# Mutating an antibody Fv against a DUF1870 family protein

The target is a DUF1870 family protein from Enterobacteriaceae, and the binder is an antibody Fv, numbered sequentially along each chain. Every structure here is predicted, and every binding outcome is computed from those structures rather than measured.

Target sequence: MNALELQAIRHIFAMTVEESARYIARDDNVVAWQQWEKGEREIPDDIVRICSEMKAKRKLRINAIIDKIKGVLEILCHSSNI

Starting design: VH: EVQLVESGGGLVQPGGSLRLSCAASGFTISDADIHWVRQAPGKGLEWVGWISIRYGDTDYADSVKGRFTISADTSKNTAYLQMNSLRAEDTAVYYCARLNNYTAYWGQGTLVTVSS VL: DIQMTQSPSSLSASVGDRVTITCRASQDIDDLLAWYQQKPGKAPKLLIYSASTLASGVPSRFSGSGSGTDFTLTISSLQPEDFATYYCQQRFESLFTFGQGTKVEIK

Structure prediction before any mutation:
Amino acid sequence: MNALELQAIRHIFAMTVEESARYIARDDNVVAWQQWEKGEREIPDDIVRICSEMKAKRKLRINAIIDKIKGVLEILCHSSNI
Amino acid sequence: EVQLVESGGGLVQPGGSLRLSCAASGFTISDADIHWVRQAPGKGLEWVGWISIRYGDTDYADSVKGRFTISADTSKNTAYLQMNSLRAEDTAVYYCARLNNYTAYWGQGTLVTVSS
Amino acid sequence: DIQMTQSPSSLSASVGDRVTITCRASQDIDDLLAWYQQKPGKAPKLLIYSASTLASGVPSRFSGSGSGTDFTLTISSLQPEDFATYYCQQRFESLFTFGQGTKVEIK
């Protein structure tokens, strides 16, 4: 995971740097998170793991929603001859 | 250059205890997740447990939970596996590894034999 | 726990053969799957991470595919140095569980 990928995950979750530092990194300030997003320091393994899990779980939830929507559309098309 | 070196393996009686060391060089373990993985003779890889050193988070496989403890000493750049109440089925080569979703660095392993 | 099931448990092949190994997860793990090669007396070596991305220094004859529950490792043209045991590992959640392994032997 590089600095740009870390920043993209934070934006996808609509989190500020302050929120990401506090809730993901469990830090009381933004210094380390800013360094990771600037590429000034290697991203720690726990941050890589937590962010990768967040990204994967988000994708699974989106796919489950899409499958549910497709099922509803199939029912509606059968019922209404669309 | 990234290296992990296990030590402390040997012969131990059932019910005994043994502490393995995982000495790291080429990186600072304070930012690492260190895993222990074992391989019984002629068998596959079995995940044992891990420590996320930045906050000291640990977790263990059910087969070792309550008997094994993973710790780290960042001043020595070393992780440890404390094994208590050892059983014959704990006989294996024990590896330490730095794992994340993108990389894997493994030690060479140390043999633990639990035999009466 | 996420269980990983590899198939086959062993196979025999000749140099130049195309080899395919499969791994099935007991639940959807997205693409958070790694493949390892292990030779006797050696530590495992990372081949593939994120289901399909080659690790640094790994020959291009290795490829990975799949997402969700079904994953495949392919060796396009088997070389003498590729006779080894191969493992998949899930990295979706803690307890980074391994498949039981697939031994690739000389025919």

The heavy chain sits over the start of a target helix, around Asp45, Asp46 and Arg49, and reaches the loop bearing Arg26 and Asp27. Much of this contact is polar, with salt bridges from heavy-chain Asp31, Asp33, Arg54 and Arg98. The light chain rests farther along the helix, between target Ala56 and Leu60.

## 1. Heavy-chain I53P

Heavy-chain Ile53, in CDR-H2, makes no consistent contact with the target. With I53P, predicted binding comes out about equal to the starting design, and the mutation is not kept.

Proline makes no consistent contact either. Neighboring heavy-chain Arg54 loses its hydrogen bond to the backbone of target Ala25, at no evident cost.

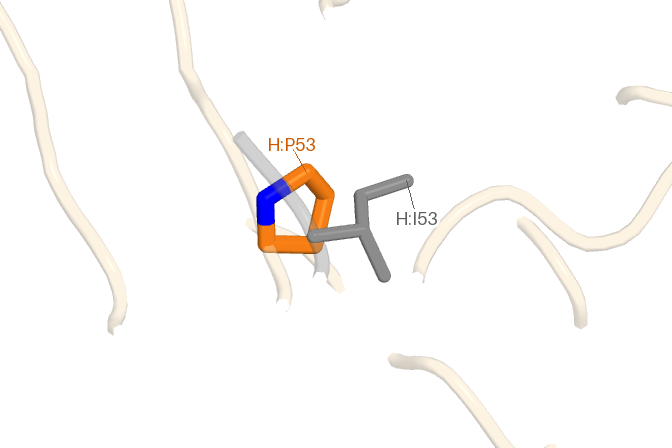
Heavy-chain I53P, with no target residue close enough to draw; close-ups show the old side chain in gray, the new one in orange and target residues in blue. In every panel, a dashed line is a polar contact in that particular model; the text follows the consensus of the predictions, so the two can differ.

## 2. Heavy-chain L99V and light-chain F96H

Heavy-chain Leu99 in CDR-H3 grazes target Asp45, and light-chain Phe96 in CDR-L3 grazes target Arg49. When L99V and F96H are modeled together, the stability of the complex is essentially unaffected. Neither is kept.

Valine still brushes target Asp45, while histidine has no lasting contact. These marginal interactions probably offer little to lose.

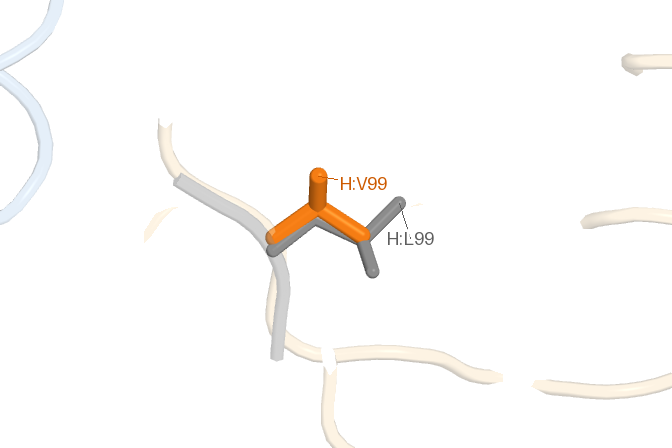
Heavy-chain L99V, with no target residue near enough to show.

## 3. Heavy-chain R54S

Heavy-chain Arg54 in CDR-H2 forms salt bridges with target Asp27 and Asp46, hydrogen-bonds to the Ala25 backbone, and lies against Pro44 and Ile47. The binder is changed by R54S, and what follows for predicted binding is severe impairment. Arginine stays.

The variant has no reliable placement on the target. Serine probably lacks both the reach and the charge to link the acidic groups.

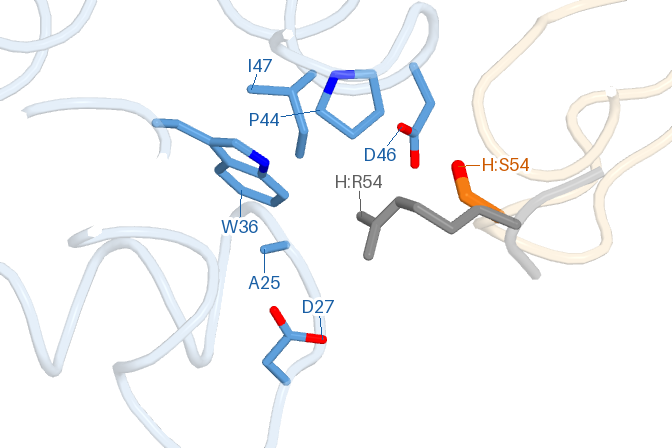
Heavy-chain R54S laid onto the earlier pose, with target Ala25, Asp27, Trp36, Pro44, Asp46 and Ile47.

## 4. Light-chain F92R

Light-chain Phe92 in CDR-L3 rests against target Ala56, Lys57 and Leu60. If F92R is tested, it should come out behind the starting design, so it is dropped.

Arginine only skims target Glu53, Lys57 and Leu60. An aromatic ring likely covers this patch of aliphatic carbon better than a flexible, charged chain.

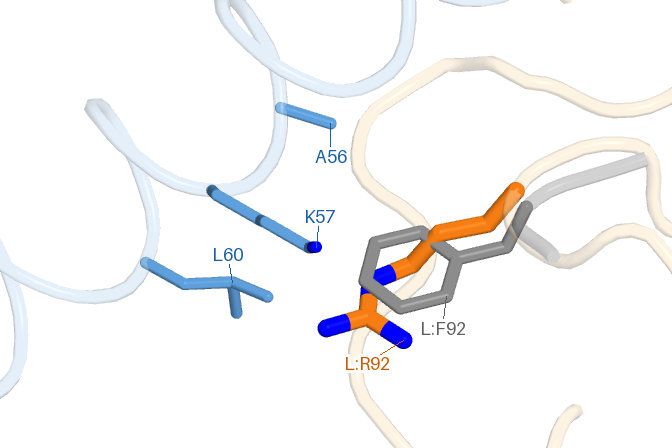
Light-chain F92R beside target Ala56, Lys57 and Leu60.

## 5. Heavy-chain N101P

Heavy-chain Asn101 in CDR-H3 makes only glancing contact with target Val48, Arg49 and Ser52. In the modeled complex, N101P is an affinity-enhancing change, and this variant becomes the best design so far.

The binder shifts, and proline settles against target Arg49 and Ser52. Its ring may offer the helix a compact nonpolar surface while stiffening the CDR loop.

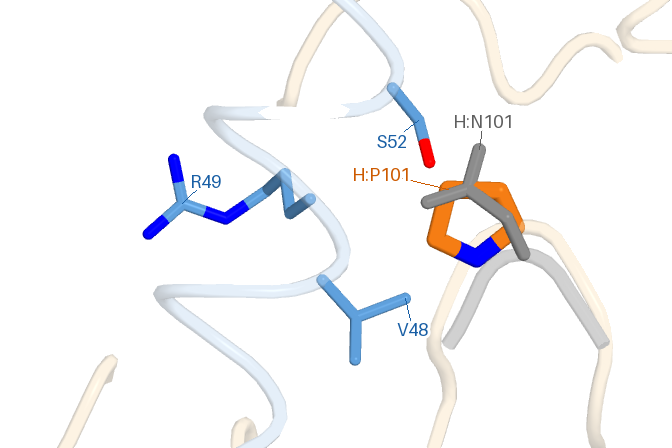
Heavy-chain N101P beside target Val48, Arg49 and Ser52.

## 6. Heavy-chain Y55R

Heavy-chain Tyr55 in CDR-H2 now lies against target Ala25 and Arg26 and hydrogen-bonds to their backbone. With Y55R, predicted binding comes out much weaker than for the best design so far, and tyrosine stays.

No dependable binding arrangement emerges. Losing the ring's fit against the target is a plausible cause, and positive charge near target Arg26 may add to it.

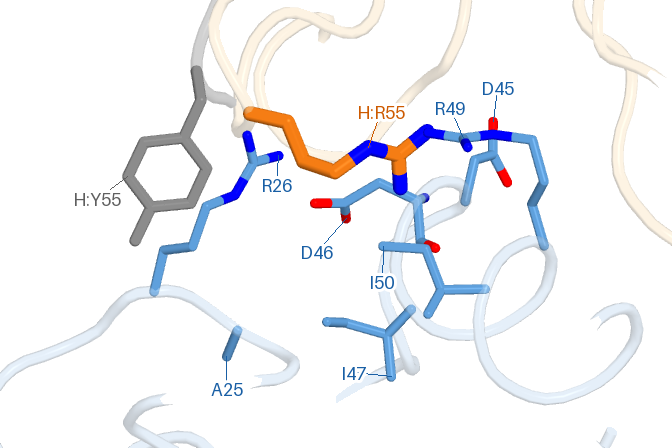
Heavy-chain Y55R laid onto the earlier pose, with target residues including Ala25, Arg26 and Asp46.

## 7. Heavy-chain Y55R and N100T

The same replacement of heavy-chain Tyr55, beside target Ala25 and Arg26, is paired with one at heavy-chain Asn100. This CDR-H3 residue hydrogen-bonds to target Asp45 and touches Val48. When Y55R and N100T are modeled, the complex is strongly destabilized, and both are dropped.

The binder's position is again uncertain. Because Y55R does this alone, the effect of N100T cannot be read.

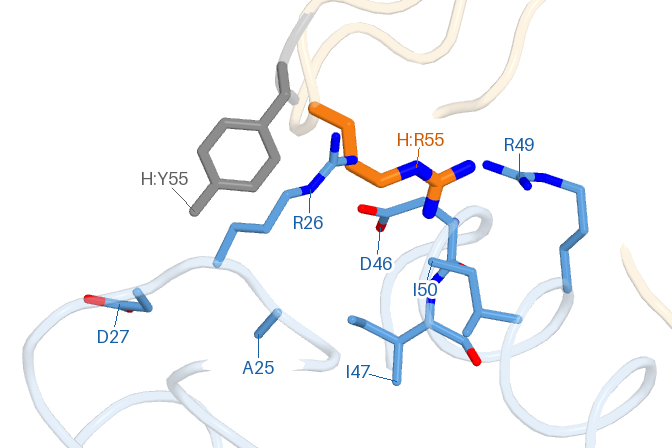
Heavy-chain Y55R from the paired variant, laid onto the earlier pose, with target residues including Ala25, Arg26 and Asp27.

## 8. Heavy-chain Y55A

The binder is changed by Y55A, which trims the heavy-chain tyrosine lying along target Ala25 and Arg26 to a methyl group. What follows for computed binding is a large impairment, so the mutation is discarded.

This variant cannot be placed with confidence either. Alanine adds no charge, which suggests that losing tyrosine is itself the problem.

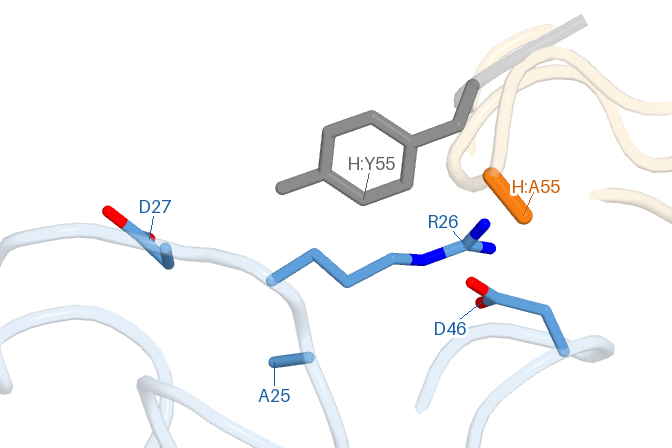
Heavy-chain Y55A laid onto the earlier pose, with target Ala25, Arg26, Asp27 and Asp46.

## 9. Heavy-chain D31I

In the current pose, heavy-chain Asp31 in CDR-H1 touches target Pro44 and shares a backbone hydrogen bond with Asp45, but lacks its original salt bridge to Arg41. If D31I is tested, it should come out ahead of the best design so far, and it is carried forward.

Isoleucine keeps these contacts and also leans on target Glu42. The pose shifts, and heavy-chain Arg54 regains its salt bridge to target Asp27. A hydrophobic side chain probably suits the proline ring while removing negative charge from an acidic neighborhood.

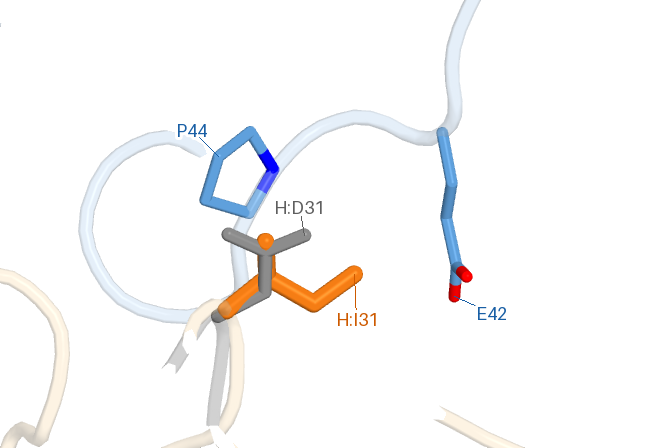
Heavy-chain D31I beside target Glu42 and Pro44.

## 10. Heavy-chain W50Q

Heavy-chain Trp50 in CDR-H2 lies against target Arg49. For the binder in complex with the target, W50Q is predicted to be a strongly affinity-reducing change, and it is not kept.

The model finds no convincing way to seat the variant. Glutamine may be a poor substitute for the broad surface that tryptophan presents to the arginine.

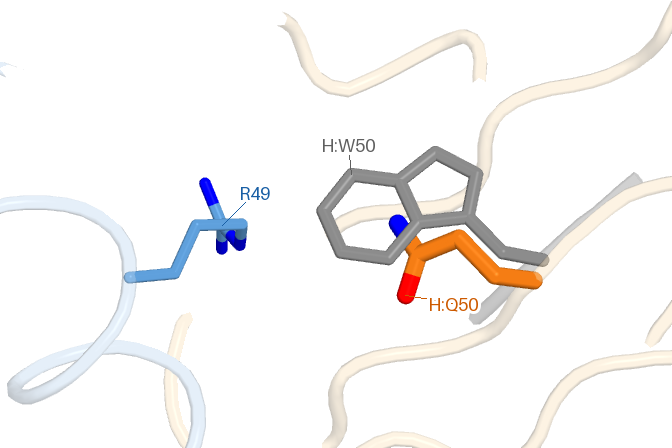
Heavy-chain W50Q laid onto the earlier pose, with target Arg49.

## 11. Heavy-chain I53P

Heavy-chain Ile53, still without a consistent target contact, is now mutated in the design carrying N101P and D31I. With I53P, predicted binding comes out far weaker than for the best design so far. Isoleucine stays.

Proline gains no contact, but the pose moves. Heavy-chain Arg54 loses its hydrogen bond to target Ala25 and, this time, its packing against Pro44 and Asp46. Proline may constrain the loop and misplace its neighbor, so a mutation tolerated in one background can be costly in another.

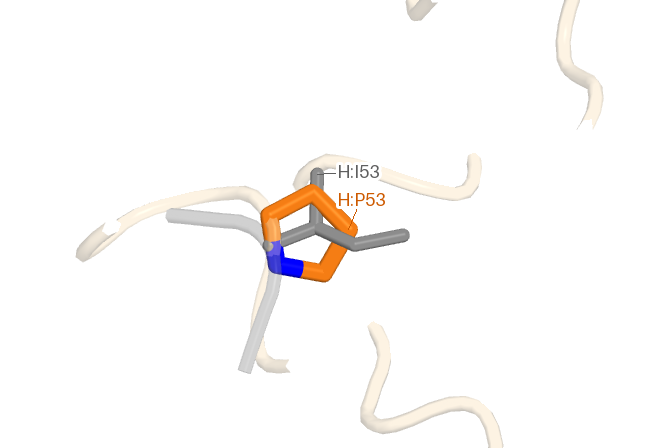
Heavy-chain I53P with the old binder laid onto the new pose and no target residue close enough to draw.

## 12. Heavy-chain W50R and light-chain F92Y

Heavy-chain Trp50 contacts target Arg49, while light-chain Phe92 covers target Ala56, Lys57 and Leu60. When W50R and F92Y are modeled together, the complex is stabilized, making this the best design so far.

The new tyrosine keeps contact with target Ala56 and Lys57, and the new arginine sits near the like charge of target Arg49. Heavy-chain Asp33 and Ser52 now press against target Asp46, also a like-charge pairing for the aspartate. Heavy-chain Tyr55 loses its hydrogen bonds to the target backbone. These contacts do not readily explain the gain, and neither mutation can be credited alone.

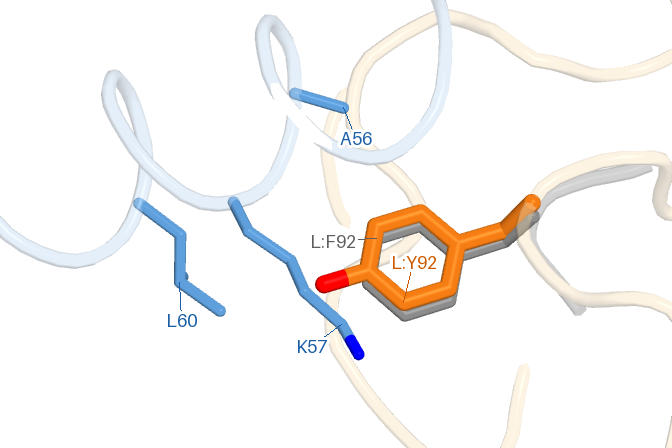
Light-chain F92Y beside target Ala56, Lys57 and Leu60.

## 13. Heavy-chain S52R

Heavy-chain Ser52 in CDR-H2 touches target Asp46 and hydrogen-bonds to Arg49. The binder is changed by S52R, and the predicted consequence is impaired binding. Serine stays.

Arginine still touches target Asp46, but brings positive charge close to Arg49, which loses its salt bridge with heavy-chain Asp33. That disruption likely outweighs new contacts elsewhere, including a backbone hydrogen bond between light-chain Tyr92 and target Arg49.

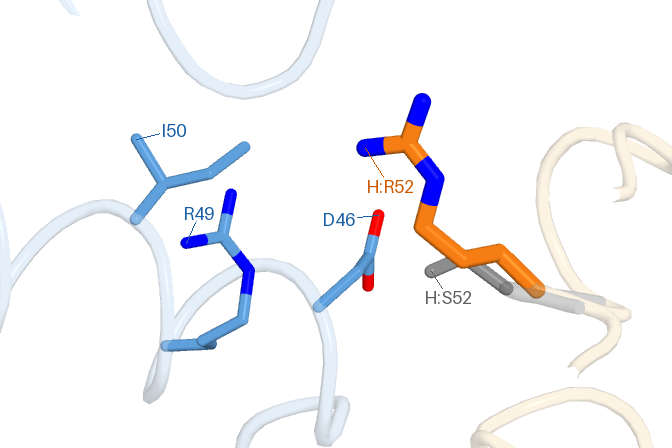
Heavy-chain S52R beside target Asp46, Arg49 and Ile50.

## 14. Heavy-chain R98Q

Heavy-chain Arg98, at the base of CDR-H3, forms salt bridges with target Glu42 and Asp45. If R98Q is tested, it should come out far behind the best design so far, so it is set aside.

The prediction yields no trustworthy complex. Glutamine can hydrogen-bond, but this acidic pair probably needs a positive partner.

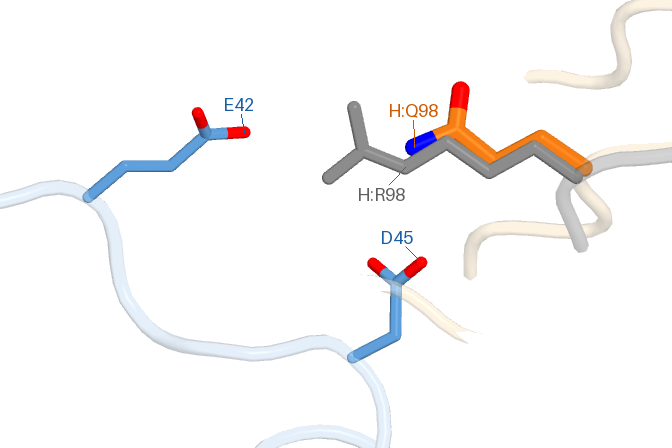
Heavy-chain R98Q laid onto the earlier pose, with target Glu42 and Asp45.

## 15. Heavy-chain Y55E

Heavy-chain Tyr55 now simply rests against target Arg26. In the modeled complex, Y55E is a strongly affinity-reducing change, and it is not kept.

Glutamate could in principle pair with that arginine, yet the variant finds no reliable position. With positive, small and negative replacements all faring badly, the aromatic ring seems the likeliest requirement.

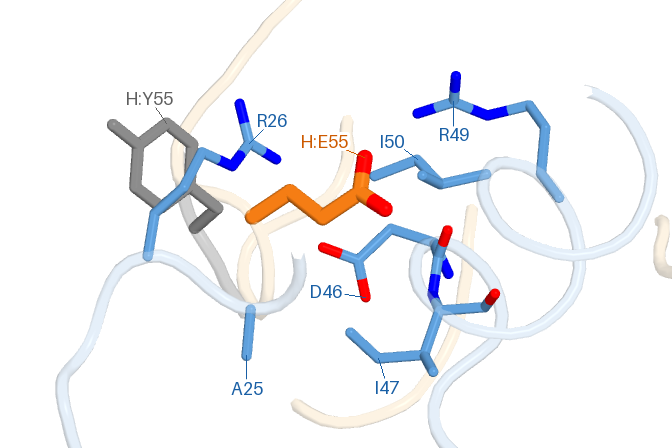
Heavy-chain Y55E laid onto the earlier pose, with target residues including Ala25, Arg26 and Asp46.

## The resulting design

The overall best is variant 12, carrying heavy-chain D31I, W50R and N101P with light-chain F92Y. Its interface is confidently modeled, and its predicted binding is far stronger than that of the starting design.

Final design: VH: EVQLVESGGGLVQPGGSLRLSCAASGFTISIADIHWVRQAPGKGLEWVGRISIRYGDTDYADSVKGRFTISADTSKNTAYLQMNSLRAEDTAVYYCARLNPYTAYWGQGTLVTVSS VL: DIQMTQSPSSLSASVGDRVTITCRASQDIDDLLAWYQQKPGKAPKLLIYSASTLASGVPSRFSGSGSGTDFTLTISSLQPEDFATYYCQQRYESLFTFGQGTKVEIK

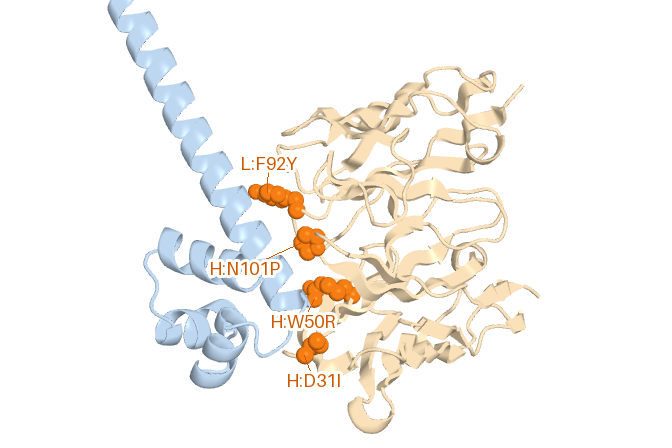
The whole final complex, with the target in pale blue, the binder in pale orange and side chains that differ from the start as orange spheres.

## What this target wants from a binder

The predictions favor arginines facing the target's acidic groups: heavy-chain Arg54 for Asp27 and Asp46, and heavy-chain Arg98 for Glu42 and Asp45. They also favor keeping heavy-chain Asp33 and a small, polar Ser52 as partners for target Arg49.

Around this polar center, the models prefer close packing: isoleucine at heavy-chain 31 over target Pro44, proline at heavy-chain 101 against the helix, tyrosine at heavy-chain 55 along target Arg26, and an aromatic ring at light-chain 92 over target Ala56 and Lys57. Heavy-chain 50 accommodates tryptophan, or arginine when accompanied by light-chain F92Y.

The predictions disfavor neutralizing heavy-chain Arg54 or Arg98, replacing heavy-chain Tyr55, and placing arginine at heavy-chain 52 or light-chain 92. Glutamine at heavy-chain 50 is also best avoided, as is proline at heavy-chain 53 once N101P and D31I are present.